Mutations in a minibinder against a nitrogen-fixing NifU domain protein

Target, a nitrogen-fixing NifU domain protein (possibly one domain of it): MIDDLYSAKILTLVANMPRAGRLPAPDASSEKVAKLCGSKITVDVVVEDGKVVDFAQDVSACALGQAAAAILGRNVIGADLSDIELARDSLTAMLKTNGSPPAGRFAELAVLEPVKDYPARHASTLLAFEATVEAVRKATGAAETRTSTAGAA

Starting minibinder: QSVAARQFKRNMIQLSDEYLEDYPGHRKEIEALKNKVRNADADSPAEREALLQEFIRLRKSVQ

In silico complex, binder last:
């Protein structure tokens, strides 16, 4: 039963959601929804020199989506886009194609390896990382645009 | 209540509802826990921890 996934470590993660809420002046935001279960996560980021320096998330997801969001929030400060993209891709591979668990700053995601046996939960589990990849891409693109087009007005 | 407290309550209610889907025979205990969550001072780390430990203890009783 899926309840067997909810170790004390996972339950502690979900009870202690890091960076819950919204930022007052983010560089970018992204909202993602998993259509089948209705999970929704909104992410706000501030990026400086290609690294996340501030982060918030408003999480309305199943417990496994909450656990992934908690691991993200604990480890995202100081990450660049490639770190976050690699984590999203490694998590996807671990869940869907028997890939090795994520390494590096998001290595805590390995606790979610048993979710590979629950395909209906994969979308919710990936949601926080998908939202954060998009938000950081937008923030990085917005910063580049601002630098190169500041004189346009 | 703070945004973190609201997020905690949302998370614990979601966990409780998922548990009831798997173990509907524990409805009385889980509904009592959900009421404690709704009424808690979730800005208090001690109250959050106590509720988390109560949920963990309840789940262990099935194993």
């Amino acid at each position: 039963m899926i309840d067997d996934l909810y170790s004390a470590k996972i339950l502690t993660l979900v009870a202690n959601m890091p960076r819950a809420g919204r930022l007052p002046a983010p560089d970018a935001s992204s909202e993602k929804v998993a259509k089948l279960c209705g999970s929704k996560i909104t992410v706000d980021v501030v990026v400086e020199d290609g690294k996340v320096v501030d982060f918030a998330q408003d999480v309305s997801a199943c417990a496994l989506g909450q656990a992934a969001a908690a691991i993200l929030g604990r480890n995202v400060i100081g990450a660049d886009l490639s770190d976050i993209e690699l984590a999203r891709d490694s998590l996807t591979a671990m869940l869907k194609t028997n890939g090795s668990p994520p390494a590096g700053r998001f290595a805590e995601l390995a606790v979610l390896e048993p979710v590979k046996d629950y395909p209906a939960r994969h979308a919710s589990t990936l949601l926080a990382f998908e939202a954060t990849v998009e938000a950081v891409r937008k923030a990085t693109g917005a910063a580049e645009t601002r630098t190169s087009t500041a004189g346009a007005a | 209540q703070s945004v973190a407290a609201r997020q905690f309550k949302r998370n614990m209610i979601q966990l409780s509802d998922e548990y009831l889907e798997d173990y509907p025979g524990h409805r009385k205990e889980i509904e009592a826990l959900k009421n404690k969550v709704r009424n808690a001072d979730a800005d208090s780390p001690a109250e959050r921890e106590a509720l988390l430990q109560e949920f963990i203890r309840l789940r262990k009783s099935v194993q």

All structures and binding outcomes here are model predictions, and experiments might show something different.

(1) Glu18Arg, in helix 1, gives a far poorer predicted binder than the starting design, which remains the parent. The glutamate forms a salt bridge with target Arg121 and hydrogen bonds to target Tyr6 and the Ala63 backbone. The variant cannot be placed reliably on the target, probably because arginine loses these bonds and repels Arg121.

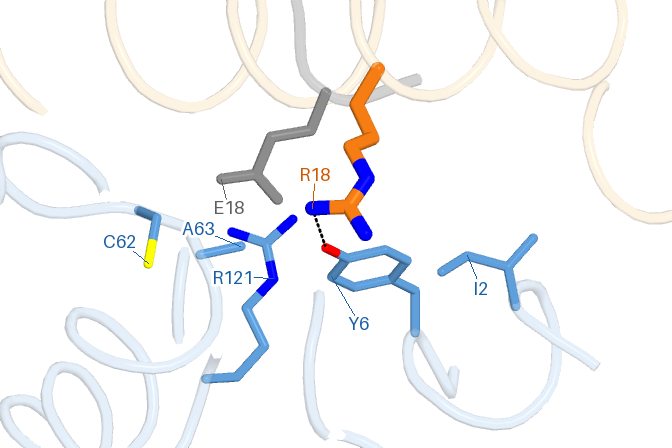
Glu18Arg, with the old side chain gray, the new one orange, and target Ile2, Tyr6, Cys62, Ala63 and Arg121 blue. These views use one predicted model apiece and draw its polar contacts as dashes; the text counts only contacts that most of the models share.

(2) With Ile56Val in helix 3, the design is a poorer predicted binder. Isoleucine rests against target Leu11, which the shorter valine scarcely reaches, and binder Arg59 also loses contact with Leu11. The looser hydrophobic packing seems to outweigh a new hydrogen bond from binder Arg48 to target Asn16.

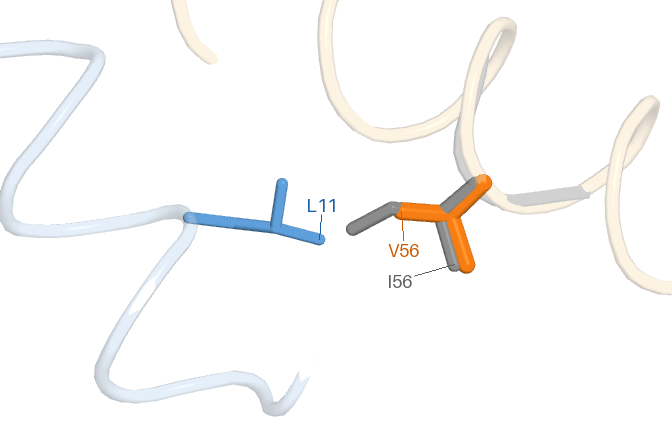
Ile56Val beside target Leu11, with the parent superimposed on the variant's pose.

(3) The loop mutation Tyr23Gly leaves predicted binding about the same and is not kept. Packing against target Met1 and Asp3 disappears, as does the contact between binder Arg59 and target Leu11, suggesting that the tyrosine contributes little overall.

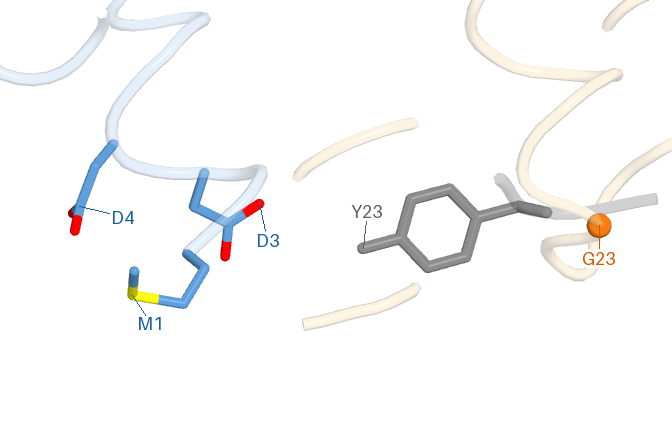
Tyr23Gly with target Met1, Asp3 and Asp4.

(4) Met12Leu, in helix 1, yields a poorer predicted binder. Neither side chain touches the target consistently, so direct contacts do not explain the result. Binder Arg59 loses its packing against target Leu11, but the same loss is tolerated in variant 3.

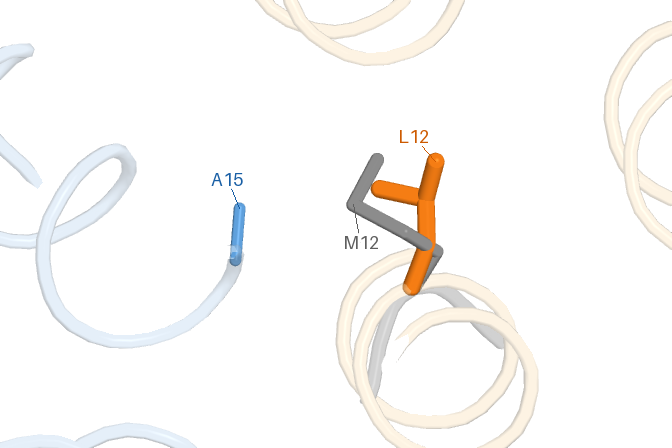
Met12Leu near target Ala15.

(5) The Arg10Thr variant is a poorer predicted binder. From helix 1, arginine forms a salt bridge with target Asp58, hydrogen bonds to the Val59 backbone and lies against Ser60. Threonine, short and uncharged, keeps none of these contacts, and a new hydrogen bond from binder Asn11 to target Gln66 apparently does not compensate.

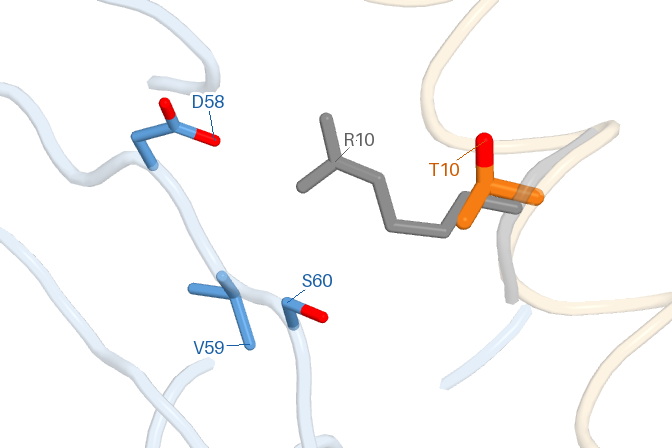
Arg10Thr with target Asp58, Val59 and Ser60.

(6) Glu18Lys makes the design a far poorer predicted binder. The glutamate's network with target Tyr6, Ala63 and Arg121 gives way to a complex with no dependable arrangement. Lysine and arginine thus behave alike, supporting the inference that a positive charge is unwelcome opposite Arg121.

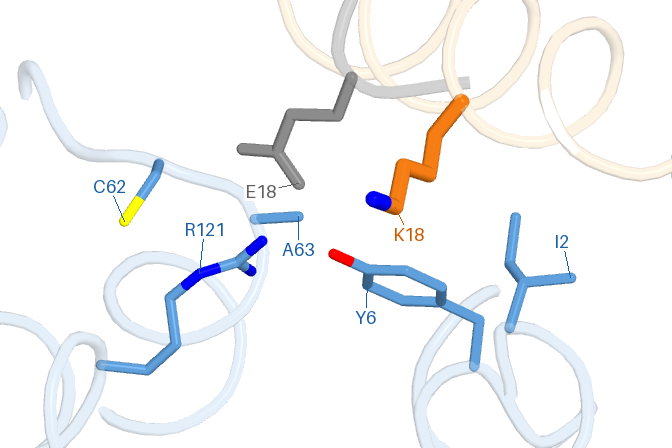
Glu18Lys with target Ile2, Tyr6, Cys62, Ala63 and Arg121.

(7) Met12Lys produces a much poorer predicted binder. Although the parent's methionine has no persistent target contact, the variant's position on the target becomes uncertain. Taken with the leucine result, this may mean that the site needs a flexible, unbranched, nonpolar side chain, though the contacts do not establish that.

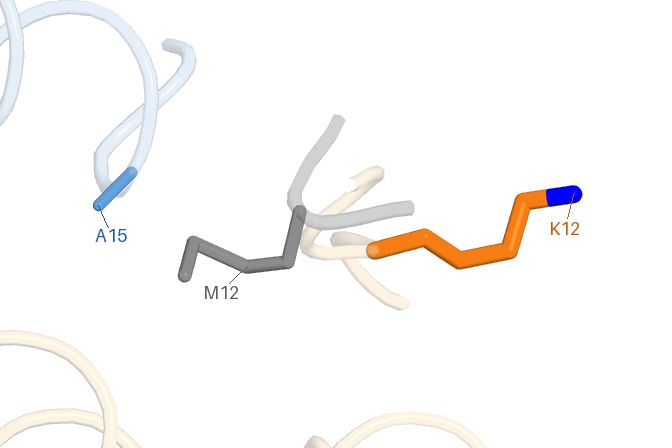
Met12Lys near target Ala15, with the variant superimposed on the parent's pose.

(8) Gln1Pro, at the binder's N terminus, gives a better predicted binder and becomes the parent. Neither residue holds a contact with the target. Elsewhere, binder Met12 now meets target Ala15, while binder Phe55 leaves target Leu11. Proline might steady the start of helix 1, but the contacts offer no clear explanation.

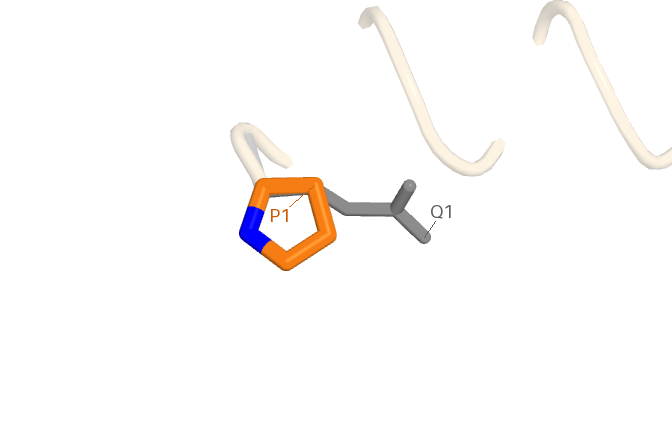
Gln1Pro, with no target residue near enough to draw.

(9) Against this new parent, Gln14Arg in helix 1 is a far poorer predicted binder. Glutamine touches target Cys62; arginine keeps that contact, adds Ala61 and hydrogen bonds to the Cys37 backbone. Binder Leu15 and Phe55 also gain packing, while binder Met12 loses target Ala15. These changes do not account for the large decline, which may reflect the cost of confining a bulky, charged group.

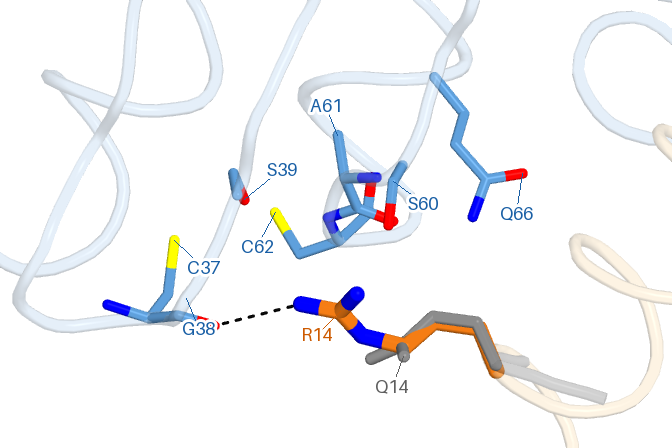
Gln14Arg among target residues including Cys37, Ala61 and Cys62.

(10) Arg10Trp results in a far poorer predicted binder. Arginine engages the target strand from Asp58 to Ser60, whereas the variant has no reliably modelled binding position. Like threonine, tryptophan cannot form the salt bridge, and its rigid ring may also crowd the strand.

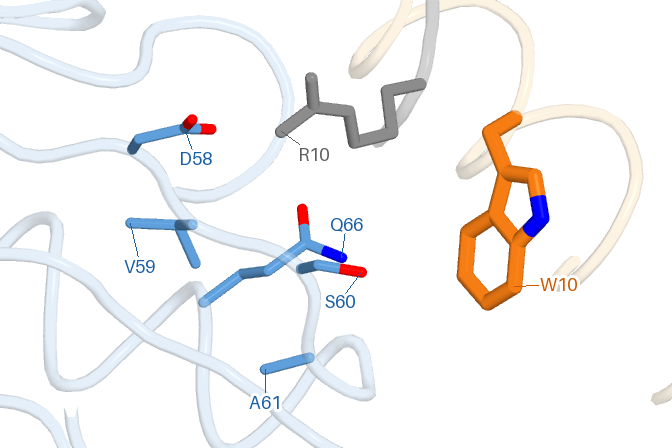
Arg10Trp with target Asp58, Val59, Ser60, Ala61 and Gln66.

(11) With Tyr19Phe in helix 1, the design is a better predicted binder, and the mutation joins Gln1Pro in the parent. Tyrosine leans on target Tyr6, while phenylalanine has no lasting target contact. However, binder Asn11 and Leu15 gain packing against target Val14, and Leu15 also reaches target Ala63, although binder Met12 loses target Ala15. Removing the hydroxyl may help indirectly by letting the helix settle differently.

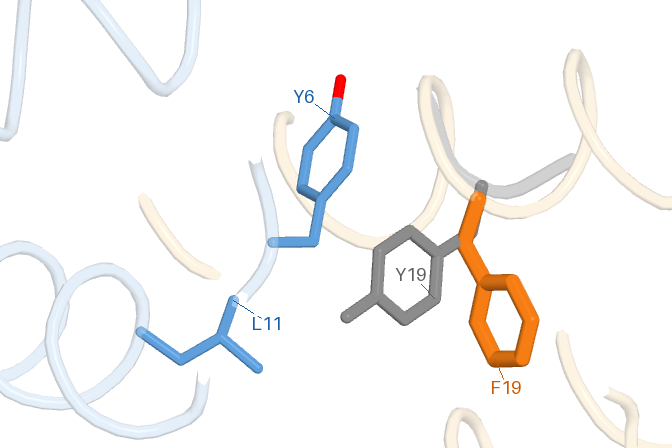
Tyr19Phe with target Tyr6 and Leu11.

(12) Gln14Arg, now made in the parent carrying Phe19, gives a poorer predicted binder. Beyond glutamine's contact with target Cys62, arginine touches Ala61 and hydrogen bonds to Ser39 and the Cys37 backbone. Binder Asn11 and Leu15 lose packing against target Val14 and Tyr6, respectively. In both backgrounds, accommodating arginine seems to cost more than its hydrogen bonding returns.

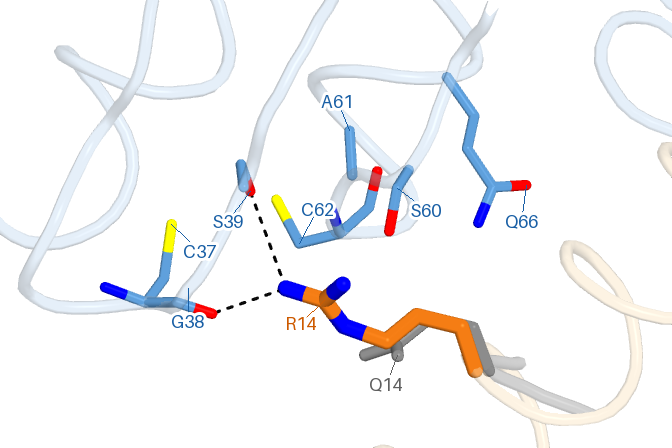
Gln14Arg among target residues including Cys37, Ser39, Ala61 and Cys62.

(13) The helix 3 variant Arg59Lys is a poorer predicted binder. Arginine forms a salt bridge with target Asp3 and lies against Tyr6, whereas lysine only grazes these residues and their neighbours. Packing along helix 1 also shifts. Positive charge alone appears insufficient, and arginine's longer reach and broad guanidinium group probably matter.

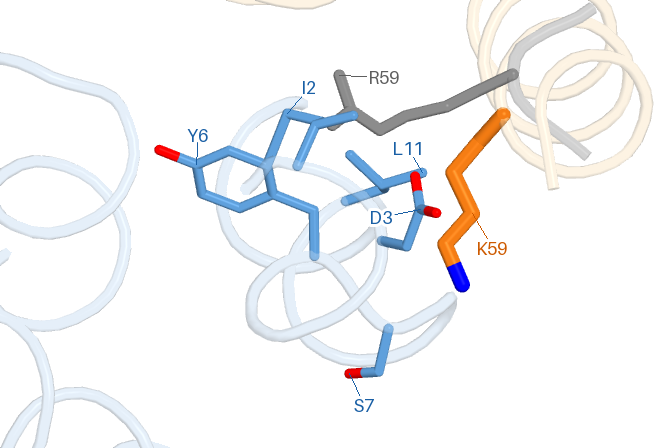
Arg59Lys with target Ile2, Asp3, Tyr6, Ser7 and Leu11.

(14) Leu52Val, also in helix 3, makes a poorer predicted binder. Leucine spans Leu11, Thr12 and Ala15 on a target helix, but valine reaches only Ala15. As in variant 2, binder Arg48 gains a hydrogen bond to target Asn16, which seemingly cannot replace the lost nonpolar contact.

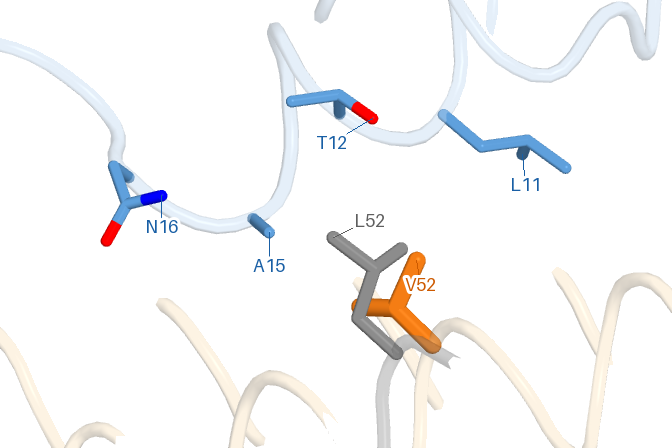
Leu52Val with target Leu11, Thr12, Ala15 and Asn16.

(15) Tyr23Trp yields a better predicted binder and is carried forward. In the parent, this loop tyrosine touches and hydrogen bonds to target Asp3; tryptophan instead lies against target Ile2 and Tyr6. Binder Phe19 gains target Tyr6 and binder Met12 gains target Val14 and Ala15, while binder Asn11 and Leu15 lose some packing. Since glycine made little difference earlier, the benefit plausibly comes from the larger ring covering nonpolar surface that tyrosine misses.

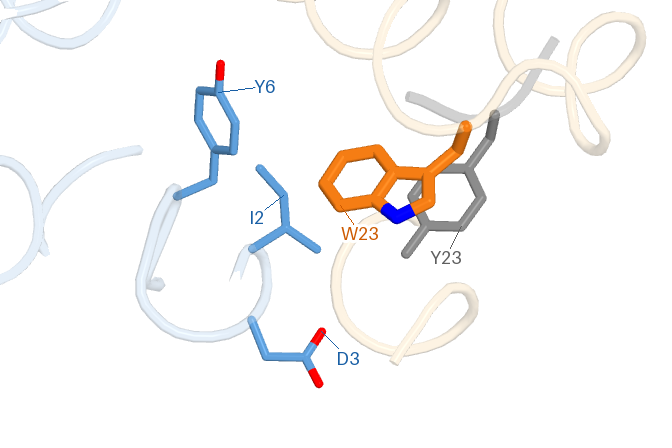
Tyr23Trp with target Ile2, Asp3 and Tyr6.

(16) Asn11Ser, in helix 1, gives a comparable predicted binder, and the parent is retained. Asparagine hydrogen bonds to the backbone of target Val14 and touches Gln66, while serine hydrogen bonds to Gln66 instead. One polar interaction appears to substitute for the other.

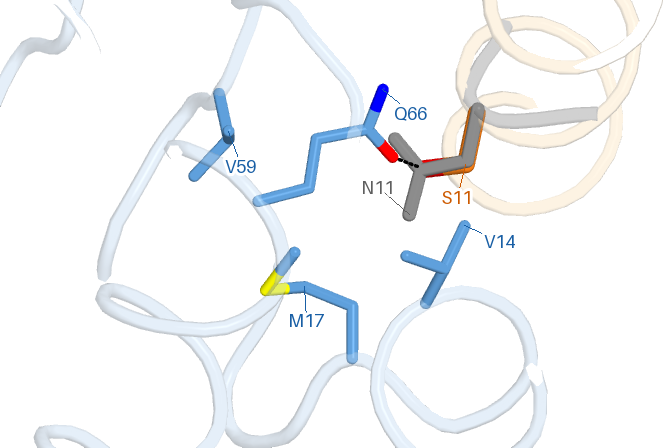
Asn11Ser with target Val14, Met17, Val59 and Gln66.

The best design carries Gln1Pro, Tyr19Phe and Tyr23Trp. It is a far better predicted binder than the starting design, and its interface is modelled with confidence.

Final minibinder: PSVAARQFKRNMIQLSDEFLEDWPGHRKEIEALKNKVRNADADSPAEREALLQEFIRLRKSVQ

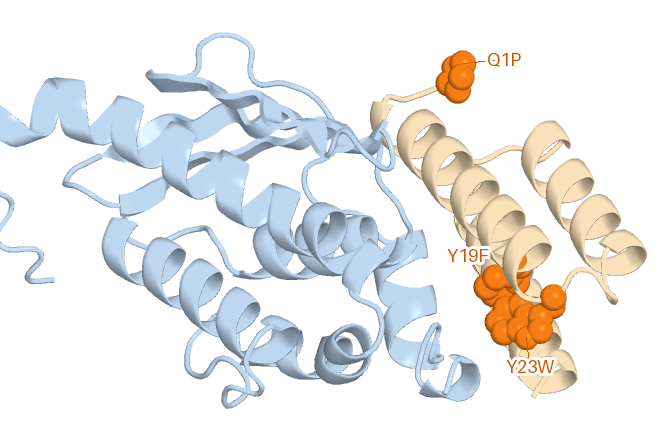
The final complex, with the target pale blue, the binder pale orange and the side chains that differ from the start as orange spheres.

Against this target, the predictions favor matched charges at the interface: binder Glu18 opposite target Arg121, and binder Arg10 and Arg59 opposite target Asp58 and Asp3, respectively. They also favor nonpolar side chains large enough to cover the target's N-terminal region, with binder Leu52 and Ile56 against target Leu11, and binder Phe19 and Trp23 around target Tyr6. Binder position 12 does best with methionine among the residues tried, position 11 accepts either asparagine or serine, and proline helps at position 1 without a steady target contact. Predicted binding suffers from positive charge at binder positions 12, 14 and 18, leucine at 12, threonine or tryptophan at 10, lysine at 59, and shortening to valine at 52 or 56.